Reshaping a helical minibinder against a DUF448 domain-containing protein

The binder covers a surface of an Arthrobacter DUF448 domain-containing protein where strands, loops and helices meet. Valine, leucine, proline and aromatic side chains lie there alongside several charged ones, and the 91-residue binder lays its second and third helices across them.

Target sequence: MAKNAVAEEFETADANQAVRTCIGCRKKADRLQLVRVVRSTNSSGELEALVDVLRRMPGRGAWLHPHPDCWKLAIKRRAIGRALPGVTAISEVESFAQNSLEQGETT

Starting binder: SEIEKAFKKLEEKLKNSGSPSEEELEEIEQQLYRLARRVLERIMKLWKRIKKGKNPEENKREIKKLYKLKEDMRKFFRKIRKMIKKAEKKQ

Folding the sequences together gives this model.
């Protein structure tokens, strides 16, 4: 543990070379075009998936286009749990996706 | 846009503060987090509108602006984190 996560972030900050695969549609994209989802421990000790909007949280991330179809596919196929092992709670991810989807359906 | 105006006000608040306290920096960080989340939600809503055939060229241009705005917010976030770390060292 000789270096902290901030120093590692600076070493890999070249966004032009940072390609990730969206776990929803499984297509590659520049990291700048994607939303990071991370595993975290909530107040009751459960492992949960959080939407990491500023890419500030440590650890391995899963990536998704900010596109409703990608979030629907990831939730339906349980891709978040496969990408972030041990996660048992995805209510924040579901809430984020549902806020964008339901507003269009309820009118 | 209202999100962009709110972000600029946060930038001005920090610039005008001079020597902001750790608590003031954390408040700005929390407001920034909420704005960044709103940017992502807006992008998702715009893609839904494009899928329905509503003003696709205009909505795609807005999405491009929102991606740039999110990157600017991330740069500002890194600046705030550095300042918080500095304030902790003064103790």
């Amino acid at each position: 543990m000789a270096k902290n996560a901030v120093a590692e972030e600076f070493e890999t900050a070249d966004a032009n070379q940072a390609v990730r695969t969206c776990i929803g549609c499984r297509k590659k994209a520049d990291r700048l075009q994607l939303v990071r989802v991370v595993r975290s421990t909530n107040s009751s000790g459960e492992l949960e998936a959080l939407v990491d909007v500023l890419r500030r949280m440590p650890g391995r991330g899963a990536w998704l286009h900010p596109h409703p179809d990608c979030w629907k596919l990831a939730i339906k196929r349980r891709a978040i749990g496969r990408a972030l092992p041990g996660v048992t709670a995805i209510s924040e991810v579901e809430s984020f996706a549902q806020n964008s989807l339901e507003q269009g359906e309820t009118t | 846009s209202e999100i962009e105006k709110a972000f600029k006000k946060l930038e001005e608040k920090l610039k005008n503060s001079g020597s902001p306290s750790e608590e003031e920096l954390e408040e700005i960080e929390q407001q920034l987090y909420r704005l960044a989340r709103r940017v992502l939600e807006r992008i998702m809503k715009l893609w839904k509108r494009i899928k329905k055939g509503k003003n696709p060229e205009e909505n795609k241009r807005e999405i491009k602006k929102l991606y740039k705005l999110k990157e600017d917010m991330r740069k500002f976030f890194r600046k705030i984190r550095k300042m918080i770390k500095k304030a902790e060292k003064k103790q």

All structures here are models, and each outcome reflects a computed assessment of the interface, with no affinity measured. Every mutant is built on the running best and set aside unless it improves on it. Target residues are always labelled as such; all others are the binder's.

Mutant 1. The binder receives p.Ile3Leu and p.Glu41Leu, and predicted binding improves. Position 3, in helix 1, has no lasting contact with the target either way. In helix 2, Leu41 keeps the glutamate's contact with target Phe96 and adds target Asn99. A nonpolar side chain plausibly suits that aromatic ring better than a carboxylate, though the two changes are not separated. Both carry forward.

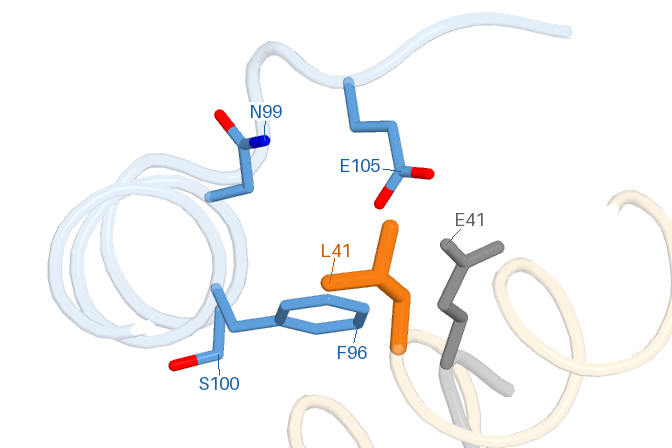
The p.Glu41Leu site, with the old side chain gray, the new one orange, and target residues including Phe96 and Asn99 blue. The close-ups each come from a single predicted structure, whose polar contacts are dashed; the text goes by what most predictions agree on, which may be fewer bonds.

Mutant 2. Together, p.Arg37Tyr and p.Lys70Leu are predicted to be detrimental to binding. Tyr37, in helix 2, still meets target Phe96 but cannot keep the arginine's salt bridge to target Glu92. In helix 3, Leu70 only grazes target Val53, where the lysine rested. The pair does not reveal which change matters.

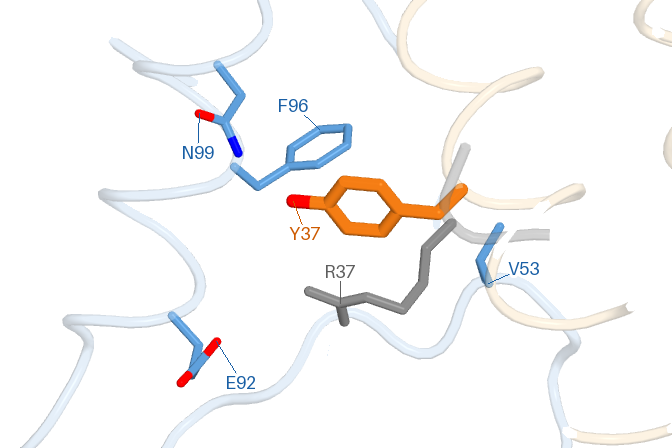
The p.Arg37Tyr site with target Val53, Glu92 and Phe96.

Mutant 3. With p.Leu32Phe and p.Ala36Ile, the modelled binder is far looser than the running best. Both sit in helix 2. Phe32 retains target Leu54, but Ile36 touches only target Val53, whereas alanine also reached target Leu54. Nearby, Tyr33 loses its hydrogen bond to the backbone of target Val51. The added bulk may keep the helix from seating closely.

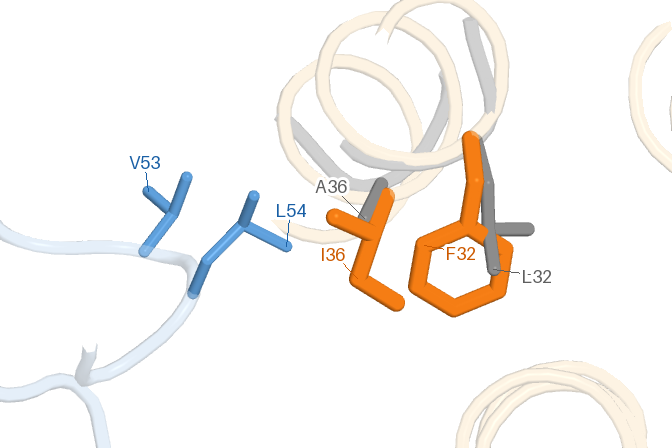
The p.Ala36Ile and p.Leu32Phe sites near target Val53 and Leu54, with the old binder overlaid on the new pose.

Mutant 4. For p.Leu40Phe with p.Glu71Arg, the computed call is unfavorable. Leu40, in helix 2, nestles among target Val35, Val53, Trp71 and Phe96. Phenylalanine adds target Val51 and Pro66, but Met44 loses target Phe96, so the ring may crowd its surroundings. Position 71, in helix 3, makes only glancing contact before and after.

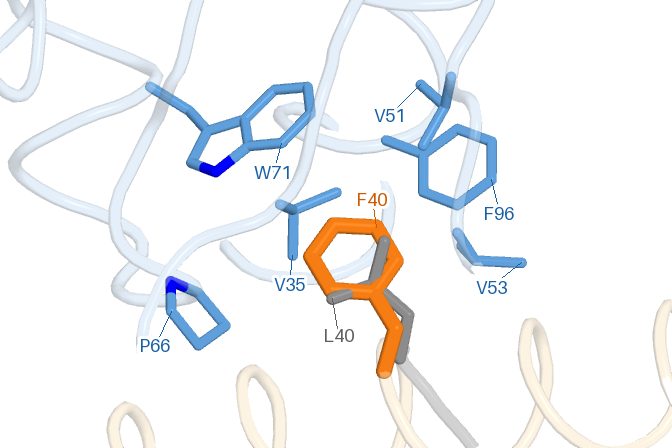
The p.Leu40Phe site among target Val35, Val51, Val53, Pro66, Trp71 and Phe96.

Mutant 5. The binder with p.Lys45Glu and p.Lys48Leu is expected to bind about as avidly as the running best. Late in helix 2, Glu45 meets target Gln103, where lysine only brushed target Asn99 and Ser100. Leu48 stays against target Leu101 but gives up the hydrogen bond to its backbone, which appears dispensable.

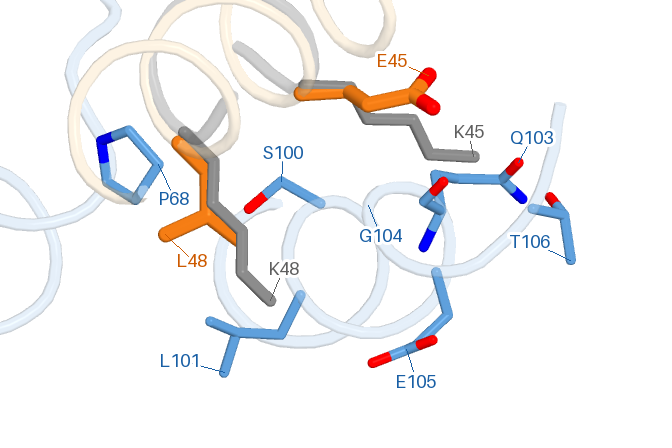
The p.Lys48Leu and p.Lys45Glu sites with target Ser100, Leu101 and Gln103.

Mutant 6. Combining p.Leu40Gly and p.Lys70Ala seems to diminish predicted affinity sharply. Gly40 vacates the leucine's hydrophobic pocket, only skimming target Pro66 and Phe96, while Ala70 loses target Val53. An empty pocket is the likelier cause, and glycine also tends to destabilize helices.

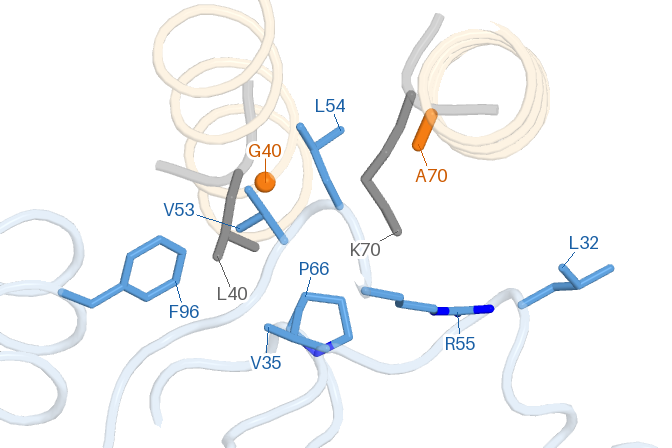
The p.Leu40Gly and p.Lys70Ala sites with target Val35, Val53, Pro66 and Phe96.

Mutant 7. The substitutions are p.Lys70Asp and p.Phe77Ala, and predicted binding is essentially unchanged. Asp70 leaves target Val53 and removes a positive charge near target Arg55. Further along helix 3, Ala77 touches target Leu54, whereas phenylalanine lay against target Arg56. Neither original side chain looks essential, which strengthens the case against Gly40 in mutant 6.

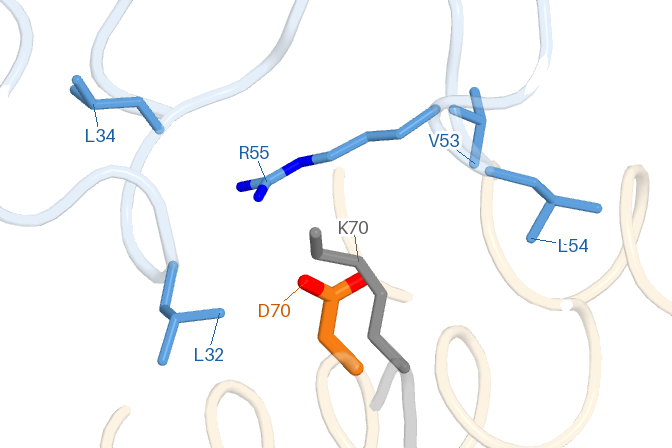
The p.Lys70Asp site with target Leu32, Val53 and Arg55.

Mutant 8. The pair p.Lys48Arg and p.Arg74Trp is likely neutral for modelled binding. Arg48 trades the hydrogen bond to target Leu101 for bonds to target Ser100 and also reaches target Pro68. In helix 3, Trp74 removes a like charge beside target Arg55 and gains target Leu32, but loses target Leu54, including a backbone hydrogen bond. Gains and losses may cancel.

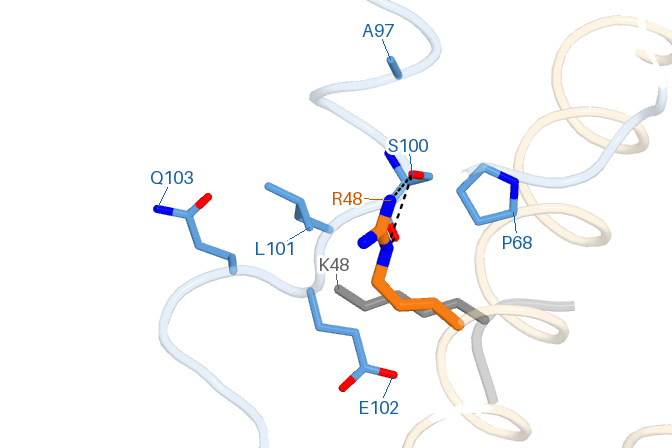
The p.Lys48Arg site with target Pro68, Ser100 and Leu101.

Mutant 9. Pairing p.Leu40Phe with p.Arg74Trp gives a looser predicted binder than the running best. Phe40 gains target Pro66 but loses target Trp71, and Trp74 touches only target Arg55. Phe40 has now accompanied a decline with different partners, while Trp74 was tolerated in mutant 8, so I suspect the pocket fits leucine better.

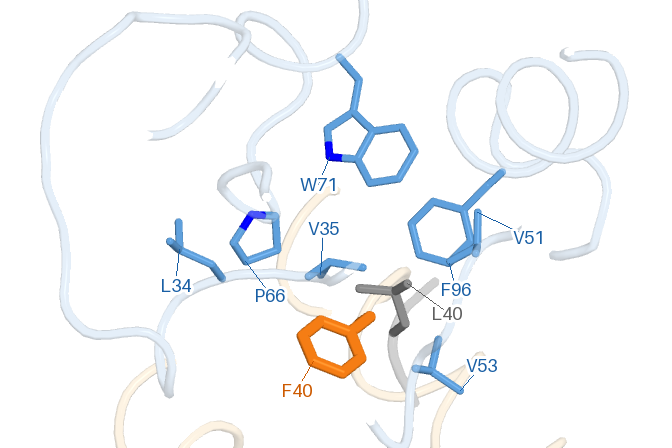
The p.Leu40Phe site with target Val35, Val53, Pro66, Trp71 and Phe96.

Mutant 10. For p.Tyr67Met with p.Arg74Leu, the computed call is favorable. In helix 3, Met67 keeps the tyrosine's contact with target Pro66 and adds target Gln33. Leu74 forfeits the backbone hydrogen bond but stays against target Leu54 and Arg55, without placing a positive charge beside the latter. Trp74 lost touch with target Leu54, so fit may matter as well as charge. Neither substitution is isolated, and both join the running best.

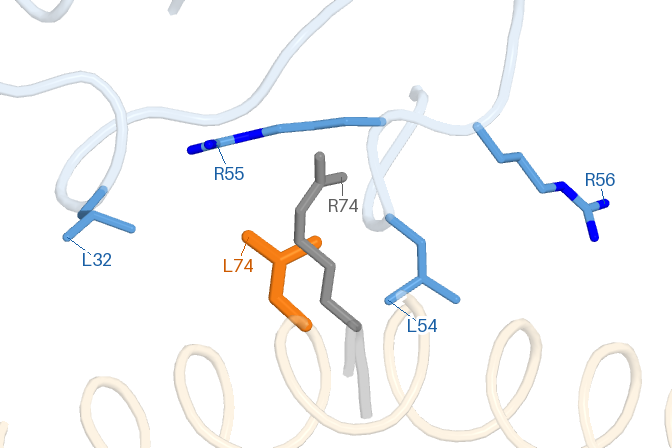
The p.Arg74Leu site with target Leu54, Arg55 and Arg56.

Mutant 11. With p.Leu32Trp and p.Leu74Phe, the model should bind far less avidly than the running best. Both rings keep the leucines' partners, target Leu54 at position 32 and target Leu54 and Arg55 at position 74, although Leu40 slips off target Trp71. The contacts explain little, but position 32 is suspect, since an aromatic there also featured in mutant 3.

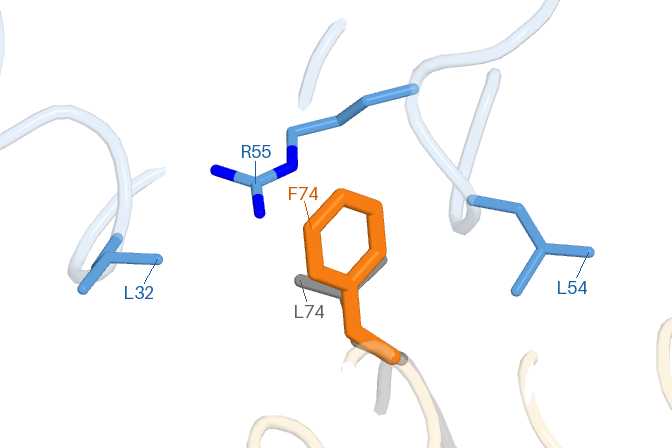
The p.Leu74Phe site with target Leu32, Leu54 and Arg55.

Mutant 12. Introducing p.Met44Trp and p.Phe77Ile seems to diminish predicted affinity greatly. Met44, in helix 2, lies against target Pro66, Pro68 and Trp71. Tryptophan adds target Phe96, Ala97 and Ser100, but Trp47 and Lys48 both lose target Pro68. Ile77 loses target Arg56, as the tolerated Ala77 did, so an oversized residue at 44 is the more plausible cause.

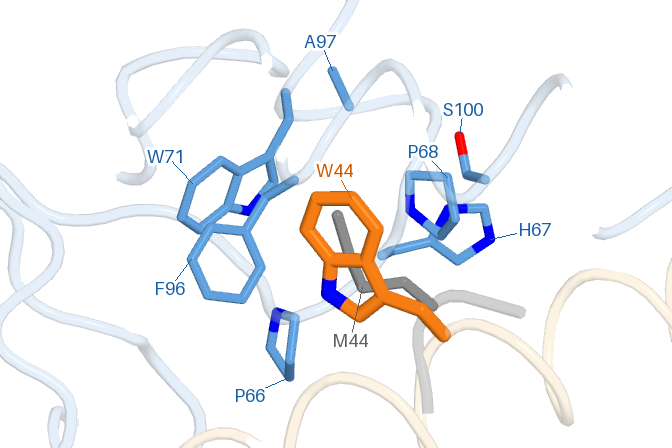
The p.Met44Trp site with target Pro66, Pro68, Trp71 and Phe96.

Mutant 13. The binder receives p.Lys48Glu and p.Lys70Leu, with no appreciable change in predicted binding. Glu48 turns a like-charge encounter with target Lys72 into a salt bridge, but lies near target Asp69 and loses a backbone hydrogen bond to target Ala97. Leu70 sheds both a backbone bond to target Leu34 and the repulsion from target Arg55. Each looks like an even trade, shifting suspicion in mutant 2 toward Tyr37.

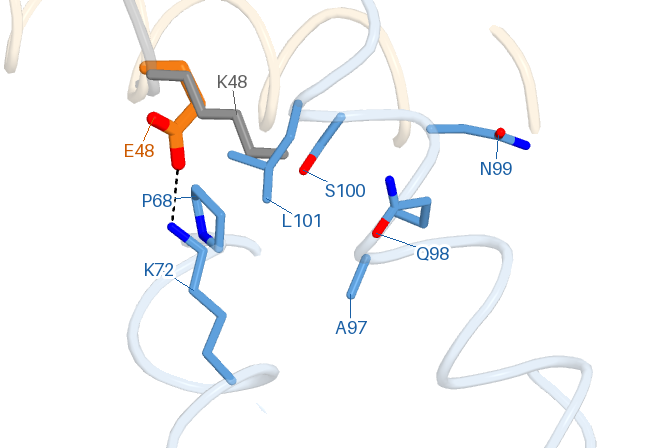
The p.Lys48Glu site with target Pro68, Lys72, Ala97 and Leu101.

Mutant 14. Together, p.Tyr33Asp and p.Lys51Tyr are predicted to be neutral for binding. Asp33 keeps target Arg56 but loses target Val53 and Leu54 and the hydrogen bond to target Val51. Tyr51, late in helix 2, abandons the salt bridge to target Asp69. Arg37 now bonds to the backbone of target Val51, perhaps compensating.

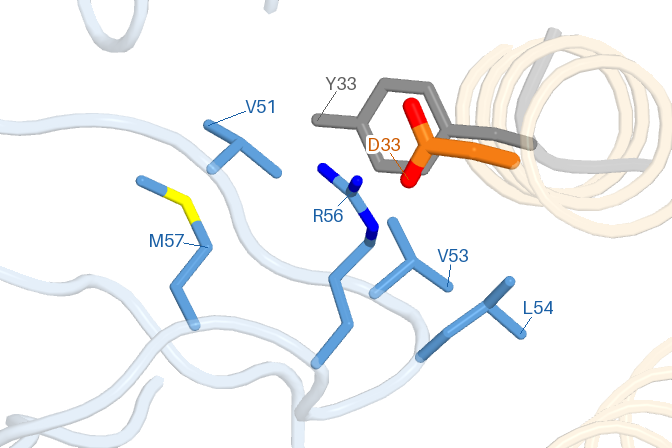
The p.Tyr33Asp site with target Val51, Val53, Leu54 and Arg56.

Mutant 15. With p.Glu71Lys and p.Phe77Leu, the modelled binder is about as tight as the running best. Position 71 only grazes the target with either charge. Leu77 keeps target Leu54 and releases target Arg56, again suggesting that the ring is optional.

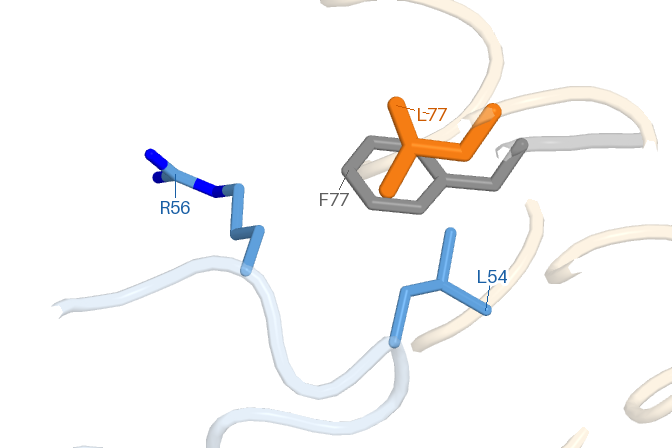
The p.Phe77Leu site with target Leu54 and Arg56.

Mutant 16. For p.Tyr33Glu with p.Arg37Thr, the computed call is neutral. Of the tyrosine's partners, Glu33 retains only target Leu54. Thr37 keeps target Phe96 but loses target Val53 and the salt bridge to target Glu92. That bridge thus appears expendable, and its loss alone is a poor explanation for mutant 2.

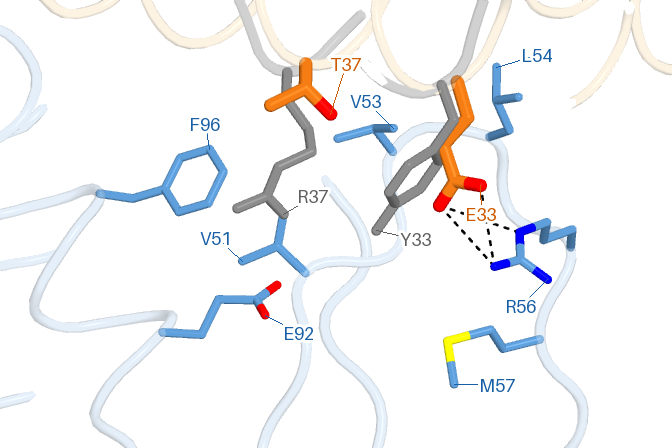
The p.Tyr33Glu and p.Arg37Thr sites with target Val53, Leu54, Glu92 and Phe96.

Mutant 17. The binder with p.Leu32Ile and p.Arg37Leu is expected to bind far less avidly than the running best. Ile32 still touches target Leu54. Leu37 keeps target Val53 and Phe96 and adds target Val51, without the salt bridge. In helix 3, Lys70 loses its bond to target Leu34, and Leu74 leaves target Arg55. These modest shifts do not explain so large a drop.

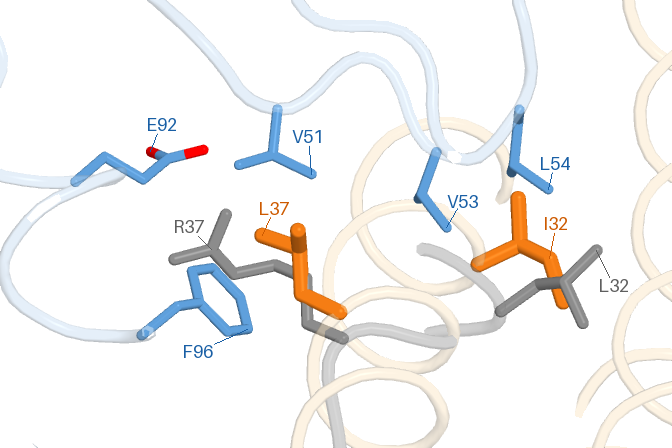
The p.Arg37Leu and p.Leu32Ile sites with target Val51, Val53, Leu54, Glu92 and Phe96.

Mutant 18. Combining p.Leu32Val and p.Lys51Ala seems to leave predicted affinity intact. Val32 withdraws to the faintest contact with target Leu54, and Ala51 loses the salt bridge to target Asp69. Position 32 apparently tolerates shrinking, and the bridge again looks unnecessary.

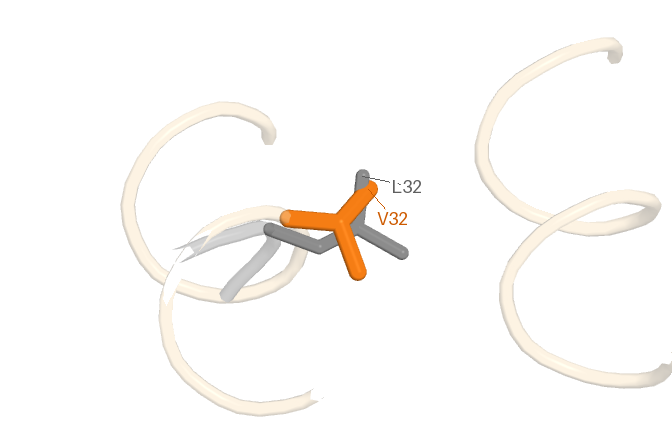
The p.Leu32Val site, with the old binder overlaid on the new pose and no target residue close enough to draw.

The best design is mutant 10, carrying p.Ile3Leu, p.Glu41Leu, p.Tyr67Met and p.Arg74Leu. It is predicted to bind far better than the start, with a confidently modelled interface.

Final binder: SELEKAFKKLEEKLKNSGSPSEEELEEIEQQLYRLARRVLLRIMKLWKRIKKGKNPEENKREIKKLMKLKEDMLKFFRKIRKMIKKAEKKQ

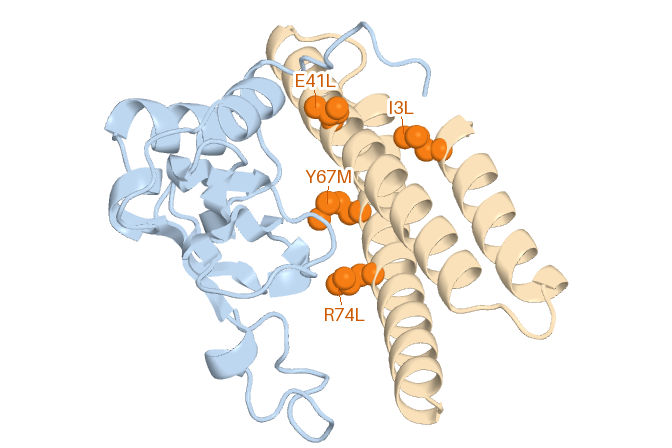
The final complex, with the target pale blue, the binder pale orange, and side chains that differ from the start as orange spheres.

Against this target, the predictions favor medium-sized, nonpolar side chains at the center of the interface, though paired substitutions make each assignment an inference. Helix 2 supplies Leu40 for the pocket around target Val35, Trp71 and Phe96, Leu41 beside target Phe96, and Met44 against target Pro66, Pro68 and Trp71. Helix 3 adds Met67 at target Gln33 and Pro66, and an uncharged Leu74 at target Leu54 and Arg55. Near target Val53 and Leu54, the models favor alanine at 36 and leucine or valine at 32.

Designs fare worse in prediction with glycine or phenylalanine at 40, tryptophan at 44, aromatics or isoleucine at 32, isoleucine at 36, or phenylalanine at 74. At 37, polar arginine or threonine looks safer than tyrosine or leucine. Positions 33, 45, 48, 51, 70, 71 and 77 accept varied side chains, and gaining or losing a peripheral salt bridge often changes little. The predictions favor a close fit to the hydrophobic surface over simply touching more of it.